# Binding a helix, a loop and a strand on a sulfurtransferase

Where a helix ends and the chain turns toward a strand, greasy side chains lie beside polar amides and exposed backbone. A binder must cover the first without stranding the hydrogen-bonding groups of the others. That is the problem at this site on a rhodanese-related sulfurtransferase from Nitrosomonas ureae, and the binder is an antibody Fv. All structures and binding outcomes here are computed predictions, not measurements.

Target sequence: MGDVHAKLIQGIQFHFIDVREDHEFLIDHAAGARHLGKGIIERDIETVIPEKNTLIILYCGGGYRSALVADTLQLMGYKNVLSLVGGIKALRDAGFPLKRNESIKKNNYSYCM

Starting Fv: VH: EVKLLESGPGLVQPSQTLSLTCTVSGFSLTNHGVSWVRQPPGKGLEWIAAILLLNFKLYNSALKSRLSINRDTSKSQVFLKMNSLQTEDTAIYFCTRISTKGTIDYWGPGTMVTVSS VL: DIQMTQSPPSLSASLGDKVTITCQASQDISNYLAWYQQKPGKAPRQLIRYASELALGTPSRFSGSGSGRDFSFSISNVASEDIASYYCLQHGDISTFGAGTKLEIK

Here is the predicted structure of the unmutated complex.
Amino acid sequence: MGDVHAKLIQGIQFHFIDVREDHEFLIDHAAGARHLGKGIIERDIETVIPEKNTLIILYCGGGYRSALVADTLQLMGYKNVLSLVGGIKALRDAGFPLKRNESIKKNNYSYCM
Amino acid sequence: EVKLLESGPGLVQPSQTLSLTCTVSGFSLTNHGVSWVRQPPGKGLEWIAAILLLNFKLYNSALKSRLSINRDTSKSQVFLKMNSLQTEDTAIYFCTRISTKGTIDYWGPGTMVTVSS
Amino acid sequence: DIQMTQSPPSLSASLGDKVTITCQASQDISNYLAWYQQKPGKAPRQLIRYASELALGTPSRFSGSGSGRDFSFSISNVASEDIASYYCLQHGDISTFGAGTKLEIK
Repeated sequence: MGDVHAKLIQGIQFHFIDVREDHEFLIDHAAGARHLGKGIIERDIETVIPEKNTLIILYCGGGYRSALVADTLQLMGYKNVLSLVGGIKALRDAGFPLKRNESIKKNNYSYCM
Repeated sequence: EVKLLESGPGLVQPSQTLSLTCTVSGFSLTNHGVSWVRQPPGKGLEWIAAILLLNFKLYNSALKSRLSINRDTSKSQVFLKMNSLQTEDTAIYFCTRISTKGTIDYWGPGTMVTVSS
Repeated sequence: DIQMTQSPPSLSASLGDKVTITCQASQDISNYLAWYQQKPGKAPRQLIRYASELALGTPSRFSGSGSGRDFSFSISNVASEDIASYYCLQHGDISTFGAGTKLEIK
């Protein structure tokens, strides 16, 4: 998390990609993150981010899924792909801004109840 | 071709709020951040604020309480507001593009803002 | 906040001279330093990025060096079109400019 914050302060531009499932992303996600779930990102990344030398930081719940995706993107020719250690949990613990969908969270809770 | 163009009120009175717009072309705000730099007449450059990807915002610490930076990526525009203007805020205001590695690589021509009663 | 101390505030050179301008950061900023040229009445332009890398279109007679806290910018074979003010900008933390150096040709 400290490395992401340092990059932002230094003005280093990067794409922040949430590789979690749709329902996880809709509940909350890092402010400014783009959603490309595991399995979909391989299909769509060349259209969404055609520049293969740009910095991409991936995250998931804990860091395991995003590390695997980072390996796949590197095989596809993306040279600057990082996986965030600790995933969204590390972002949350460090106080990084998150977007929450209160409407979806409220609906899911009300519906089940 | 990368271009940035500032627009603003020119003359404002003390205590009023400055509103500046930067309109960009030749690049997307989804790929590059924008910063604001000012220069009082006859003086040096002073970095003011930036808005980066992820909507991450940075402010000059001495000015932070009076500043607000925002953007509309669909209109290719960045907005700077500065509250509680004083005569010392008289300057040319530049908007600038931030390269992917954090340097200012392109500058607008600047717009003069005079704060005077 | 990181303060940048730029020296000298002004200098006068003859055509063909080599001149050197320095910037010192109050903290380690690695190589996150750029140099800008501003001709009278114009917007600045980038000459050097990451302490030593020439920006696109920068003549090779311009150079930069340094890392950490101490940085230098040099113009070899000074020409009349080099009349300008020169500024360093650090971006290792929230960005700050040096005070500037005005170059005159005598």

Numbering is sequential along each chain, not an antibody scheme. Residues marked heavy or light are the binder's. Each trial modifies the parent, meaning the best design so far.

At the start, heavy L52, F56 and L58 in CDR-H2 cover target L8 and I9 on the helix, while heavy L53 and L54 lie against the following loop and strand. The backbones of heavy G33, T100 and G102 hydrogen-bond to target Q13 or G11. Light Y32 and H91 meet target Q10.

## The CDR3 loops and the end of the helix

It seems that heavy T100D + light H91R + light D93S, in trial 1, is highly unfavorable to binding. In the parent, heavy T100 pairs backbone to backbone with target Q13, light H91 bonds to the backbone of target Q10, and light D93 grazes target I9. The variant has no reliable pose, so none of these changes in charge can be singled out.

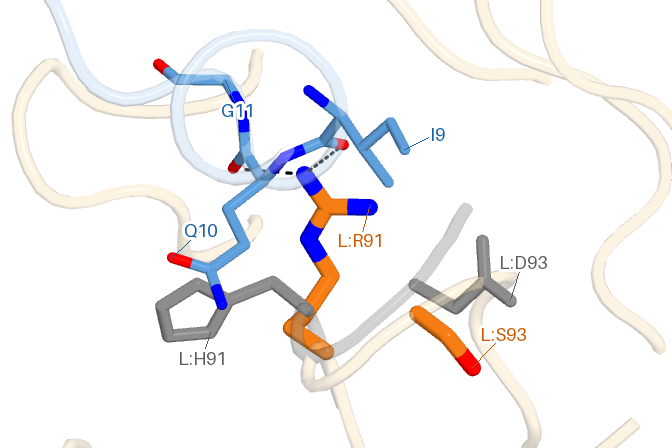
Light H91R and D93S near target I9, Q10 and G11, with old side chains gray, new ones orange and the target blue. Only one of the repeated predictions is pictured each time, with dashes for its possible hydrogen bonds; the discussion ignores those that don't recur across predictions.

## CDR-H2 and the surface around target F14

Introducing heavy L54R + heavy F56Y in trial 2 is predicted to lower binding. Heavy L54 rests on target F14, F16 and G32, and heavy F56 on target L8 and I9. Both substitutions add polar groups to nonpolar contacts, but without a dependable pose the cause stays open.

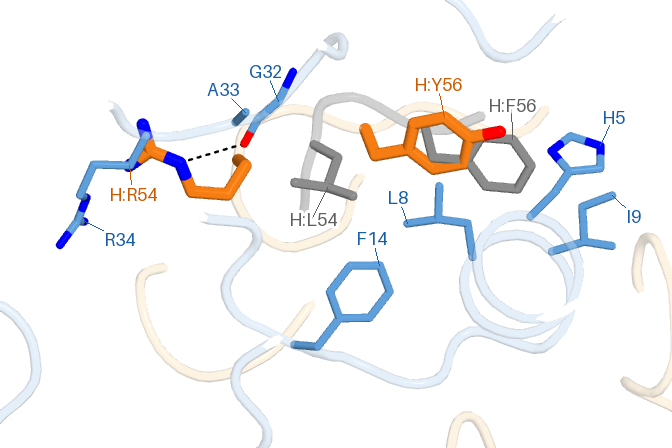
Heavy L54R and F56Y near target L8, I9, F14 and G32.

Versus the parent, the heavy L54T variant of trial 3 is probably the stronger binder. The smaller threonine keeps target G32 and gives up F14 and F16, while heavy L53 gains target H15. These contacts do not readily explain the gain. Heavy T54 is carried forward.

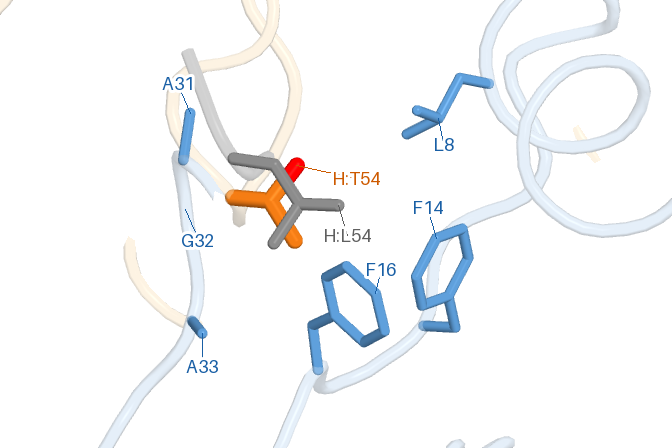
Heavy L54T beside target F14, F16 and G32.

In trial 4, heavy T54R + light H91R + light G92S gives a predicted affinity gain and becomes the parent. Where threonine packs only on target G32, heavy R54 spans target F14, F16, A31, G32 and F96 and hydrogen-bonds to the F14 backbone. Arginine plausibly suits this spot because its long stem and flat tip can lie against rings while donating hydrogen bonds. Light R91 retains the bond to the target Q10 backbone, adds one from its own backbone, and packs on that residue. Light S92 brushes target H5 and A6 instead of Q10.

The pose also shifts. Heavy L52 moves from target L8 to I9, heavy F56 engages target I9 and G95, and heavy G33 and L53 lose backbone bonds to target Q13. Credit belongs to the set, and both arginines have already appeared in losing combinations, so context matters.

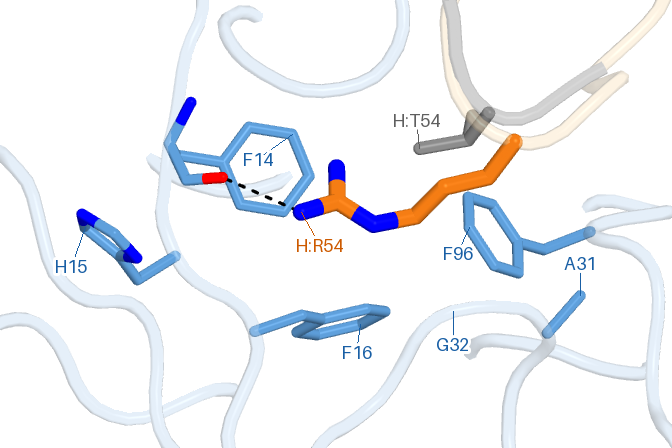
Heavy T54R among target F14, F16, A31, G32 and F96, with the old binder laid onto the new pose.

From what the model says, heavy R54K in trial 5 likely diminishes binding. Lysine still reaches target A31, G32 and F96, but loses the backbone bond and the packing on target F14 and F16. Positive charge alone appears insufficient.

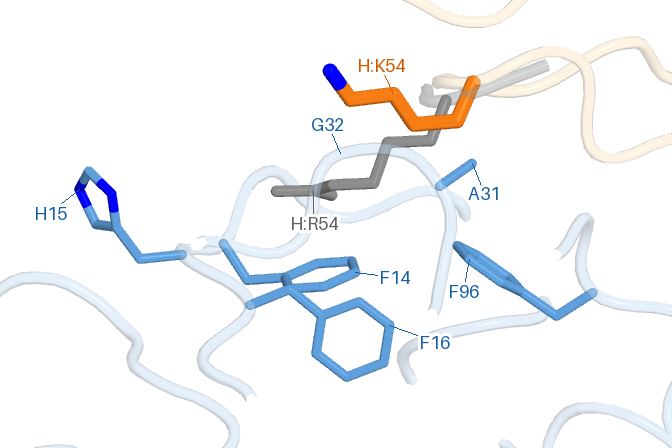
Heavy R54K near target F14, F16, A31, G32 and F96.

## The aromatic side chains and their surroundings

If heavy H32N + heavy F56Y + light Y32M were made, as in trial 6, binding would probably be compromised. Heavy 32 has no stable contact in either form. Heavy Y56 keeps target L8, G95, F96 and P97 and bonds to the A94 backbone, but lets go of I9. Light M32 keeps target Q10 while losing the tyrosine's hydrogen bond to D3 and packing on A6. Light R91 trades its own backbone's bond to target Q10 for a bond to the I9 backbone. The new bonds apparently do not repay the losses.

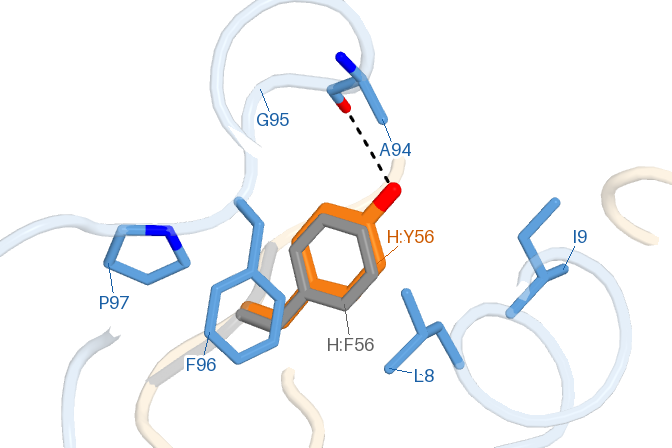
Heavy F56Y near target L8, I9 and A94 through P97.

It seems that heavy R54K + heavy G102D, in trial 7, is strongly unfavorable to binding. No trustworthy pose emerges. Lysine already carries a predicted cost, and aspartate may add to it by placing bulk and charge where glycine skims target Q10, G11 and I12.

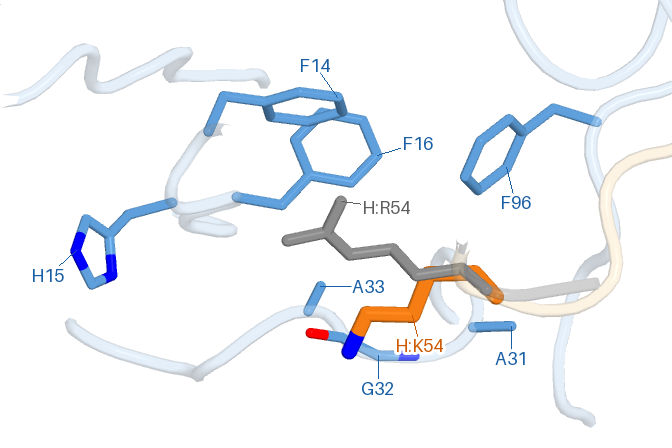
Heavy R54K near target F14, F16 and F96, with the variant laid onto the earlier pose.

Introducing heavy F56Y + light Y32M in trial 8 is expected to weaken binding. Heavy Y56 now holds target L8, I9 and P97 but loses G95 and F96, and light M32 again loses target D3 and A6. Light S92 gains a backbone bond to target Q10 and light D93 packs on target I9, seemingly too little to compensate. The pair thus loses without heavy H32N, though each member's share is unknown.

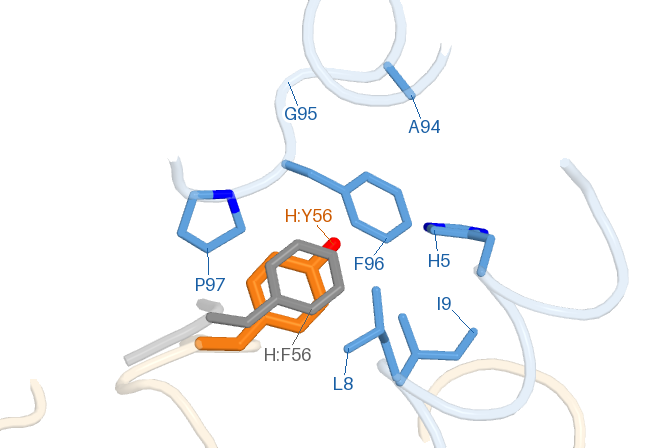
Heavy F56Y beside target L8, I9, G95, F96 and P97.

Versus the parent, the heavy L58V + heavy K101V + light Y32Q variant of trial 9 is probably a much weaker binder. Heavy V58 still packs on target I9, and heavy V101 brushes target I12 but no longer Q10. Light Q32 bonds to target Q10, giving up the D3 bond and the ring's packing, and the pose shifts. Losing the tyrosine is a plausible contributor.

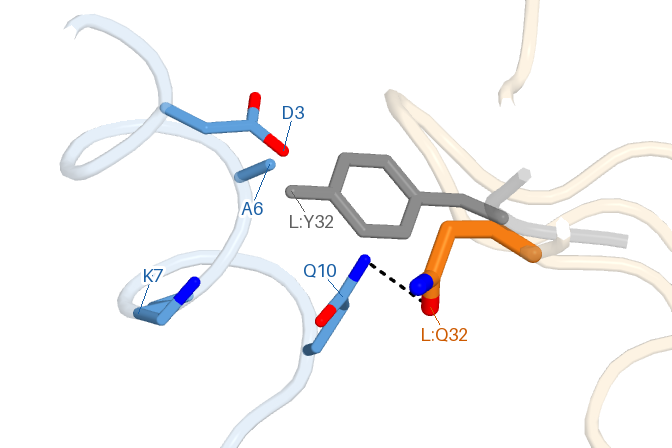
Light Y32Q near target D3, A6, K7 and Q10.

## The loop around target Q13

In trial 10, heavy H32N gives predicted affinity parity, and the parent stays. Neither side chain in this CDR-H1 position makes lasting contact with the target, which fits the indifference.

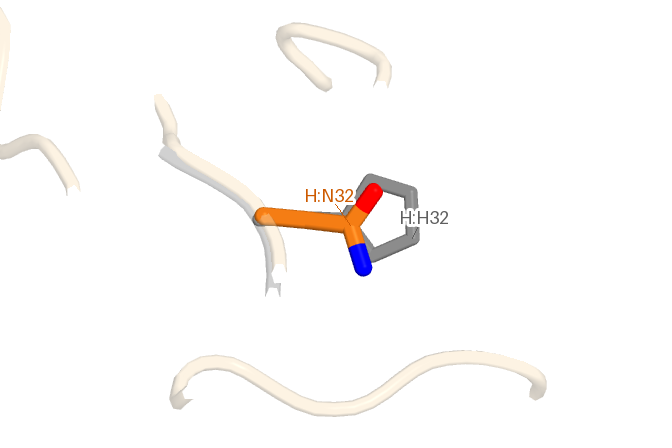
Heavy H32N, with no target residue close enough to draw.

From what the model says, heavy H32N + heavy T100D in trial 11 likely has no effect on binding, and neither is kept. Heavy 32 remains out of contact. Heavy D100 preserves both the packing and the backbone pairing with target Q13, presumably because a main-chain bond can survive a change of side chain.

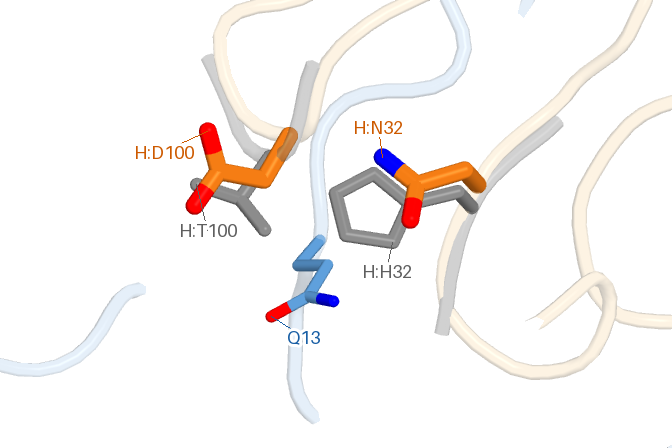
Heavy T100D and H32N, with target Q13.

If heavy L53M + light S92N were made, as in trial 12, binding would probably be improved. Heavy M53 keeps leucine's contact with target Q13 and extends to G11, where a flexible, unbranched side chain may settle against the bare glycine backbone. Light N92 only brushes target A6, no longer H5. Methionine offers the more visible explanation, but neither is tested alone. Both enter the parent.

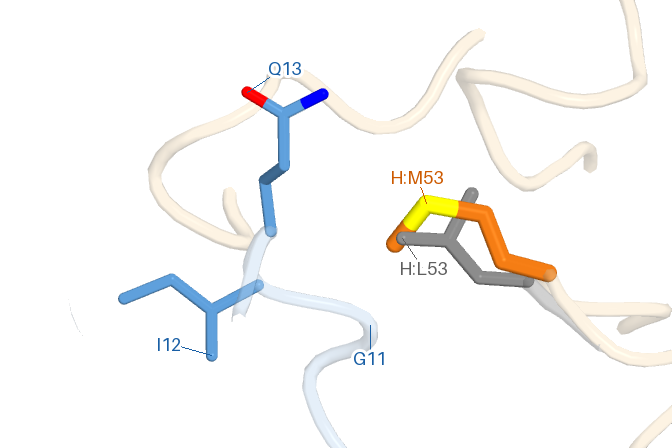
Heavy L53M against target G11, I12 and Q13.

It seems that heavy N31E + light Y50F, in trial 13, is inconsequential for binding. Heavy 31 grazes target Q13 in either form, and light F50 loses the tyrosine's faint contact with target Q10 and I12. Both look peripheral, and the parent is unchanged.

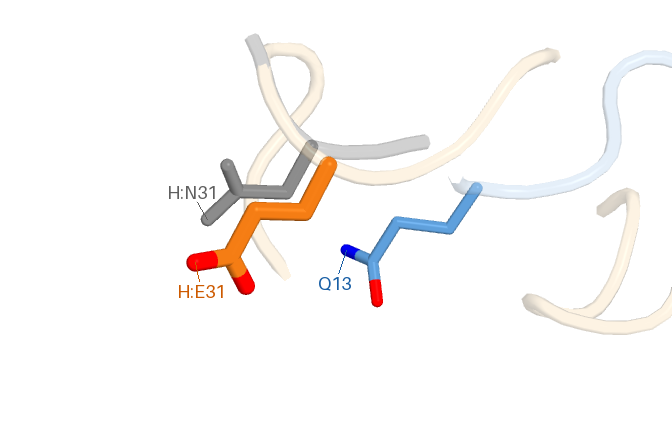
Heavy N31E near target Q13.

## The strand side and the helix face

Introducing heavy R54I in trial 14 is predicted to lower binding. Isoleucine packs on target L8, F14, F16 and G32, but loses A31 and F96 and cannot make the side-chain bond to the F14 backbone. The pose slips toward its earlier arrangement: heavy G33 and M53 bond to target Q13, heavy L52 returns from target I9 to L8, and heavy F56 loses target I9 and G95. This suggests that arginine helps set the pose of the whole loop.

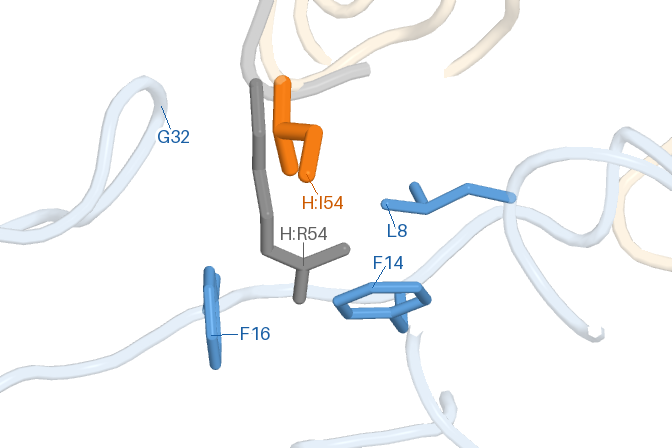
Heavy R54I near target L8, F14, F16 and G32, with the old binder laid onto the new pose.

Versus the parent, the heavy L58S + light Y32R variant of trial 15 is probably far weaker at binding. Light R32 forms a salt bridge with target D3 and still packs on A6 and Q10. However, heavy S58 loses target I9, and heavy F56 loses target L8. An ion pair may be poor compensation for uncovering the helix's nonpolar face, although the two effects are not separated.

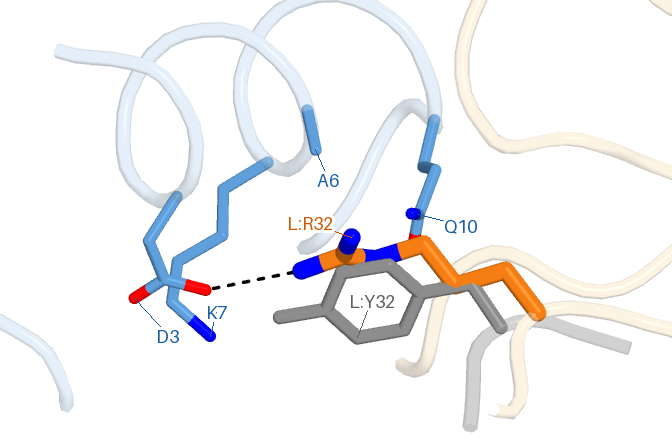
Light Y32R near target D3, A6, K7 and Q10.

In trial 16, heavy R54I + light R91S + light N92G gives a large predicted affinity loss. Heavy I54 shows the same contacts and pose change as it does alone. Light S91 loses the hydrogen bonds to target Q10 and scarcely reaches it, while light G92 grazes target Q10 instead of A6. The loss exceeds that of heavy R54I alone, implicating the light pair and most plausibly the missing arginine.

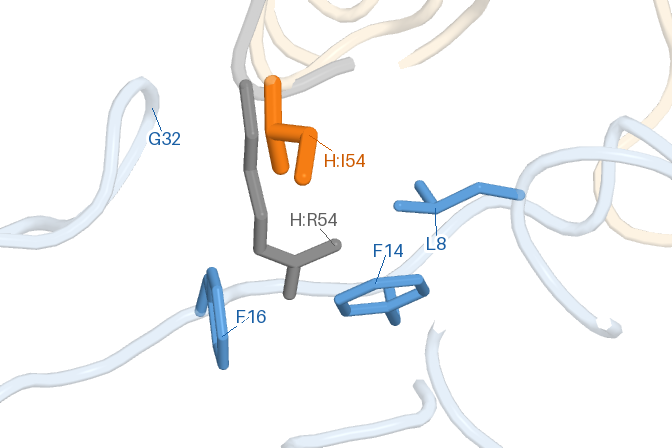
Heavy R54I beside target L8, F14, F16 and G32, with the old binder laid onto the new pose.

From what the model says, heavy I98P + light R91Y in trial 17 likely diminishes binding sharply. In the parent, heavy I98 packs on target G11 and light R91 holds target Q10. Proline could distort CDR-H3 and tyrosine may fit poorly, but there is no credible pose to check either idea.

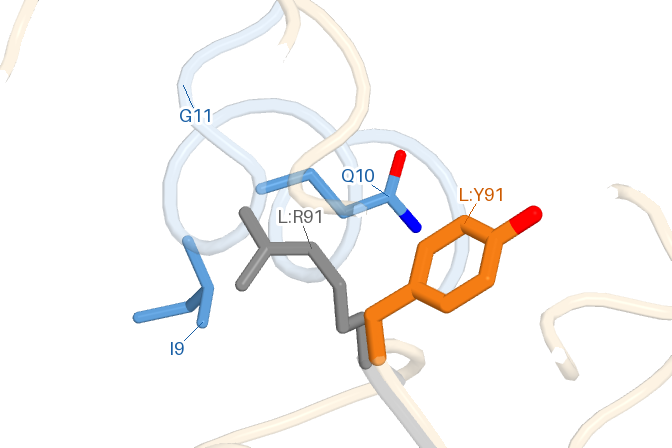
Light R91Y near target I9, Q10 and G11, with the variant laid onto the earlier pose.

If heavy F56Y + light D93L were made, as in trial 18, binding would probably be severely compromised. Heavy F56 bridges target L8, I9 and G95 through P97, whereas light D93 only skims target H5 and I9. The variant finds no reliable pose, leaving the cause unresolved.

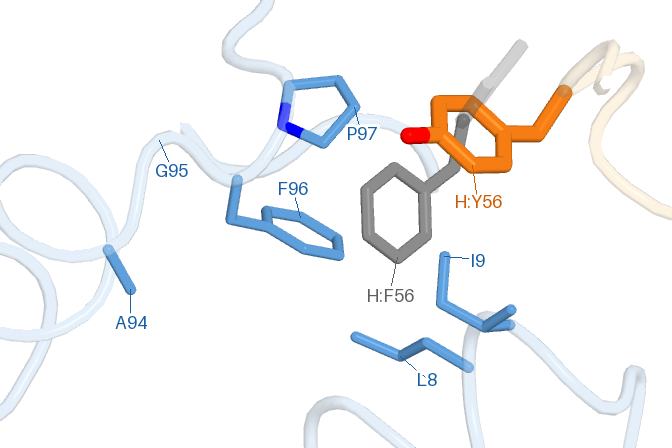
Heavy F56Y near target L8, I9 and A94 through P97.

## What the site asks of a binder

The best design comes from trial 12 and is predicted to bind far better than the start, with a confidently modelled interface. Its net substitutions are heavy L53M + heavy L54R + light H91R + light G92N.

Final Fv: VH: EVKLLESGPGLVQPSQTLSLTCTVSGFSLTNHGVSWVRQPPGKGLEWIAAILMRNFKLYNSALKSRLSINRDTSKSQVFLKMNSLQTEDTAIYFCTRISTKGTIDYWGPGTMVTVSS VL: DIQMTQSPPSLSASLGDKVTITCQASQDISNYLAWYQQKPGKAPRQLIRYASELALGTPSRFSGSGSGRDFSFSISNVASEDIASYYCLQRNDISTFGAGTKLEIK

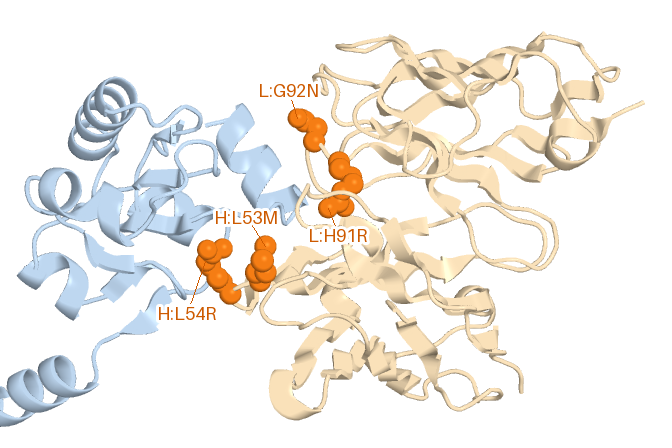
The final complex, target pale blue and binder pale orange, with side chains that differ from the start as orange spheres.

The predictions favor arginine at heavy 54, combining packing around target F14, F16 and F96 with a bond to the F14 backbone. Lysine and isoleucine each supply only part of that. They also favor nonpolar cover for target L8, I9 and G11 from heavy L52, M53, F56, L58 and I98. Light R91 and Y32 hold target Q10, with the tyrosine also bonding to D3. Heavy 100 contributes backbone pairing with target Q13 and accepts threonine or aspartate, while heavy 31, heavy 32 and light 50 tolerate the changes tried.

The predictions discourage tyrosine at heavy 56, shortening heavy 58, replacing light Y32, R91 or D93, and putting proline at heavy 98 or aspartate at heavy 102, though all of that evidence comes from combined substitutions. Overall, they favor polar bonds that come with packing over those gained at its expense.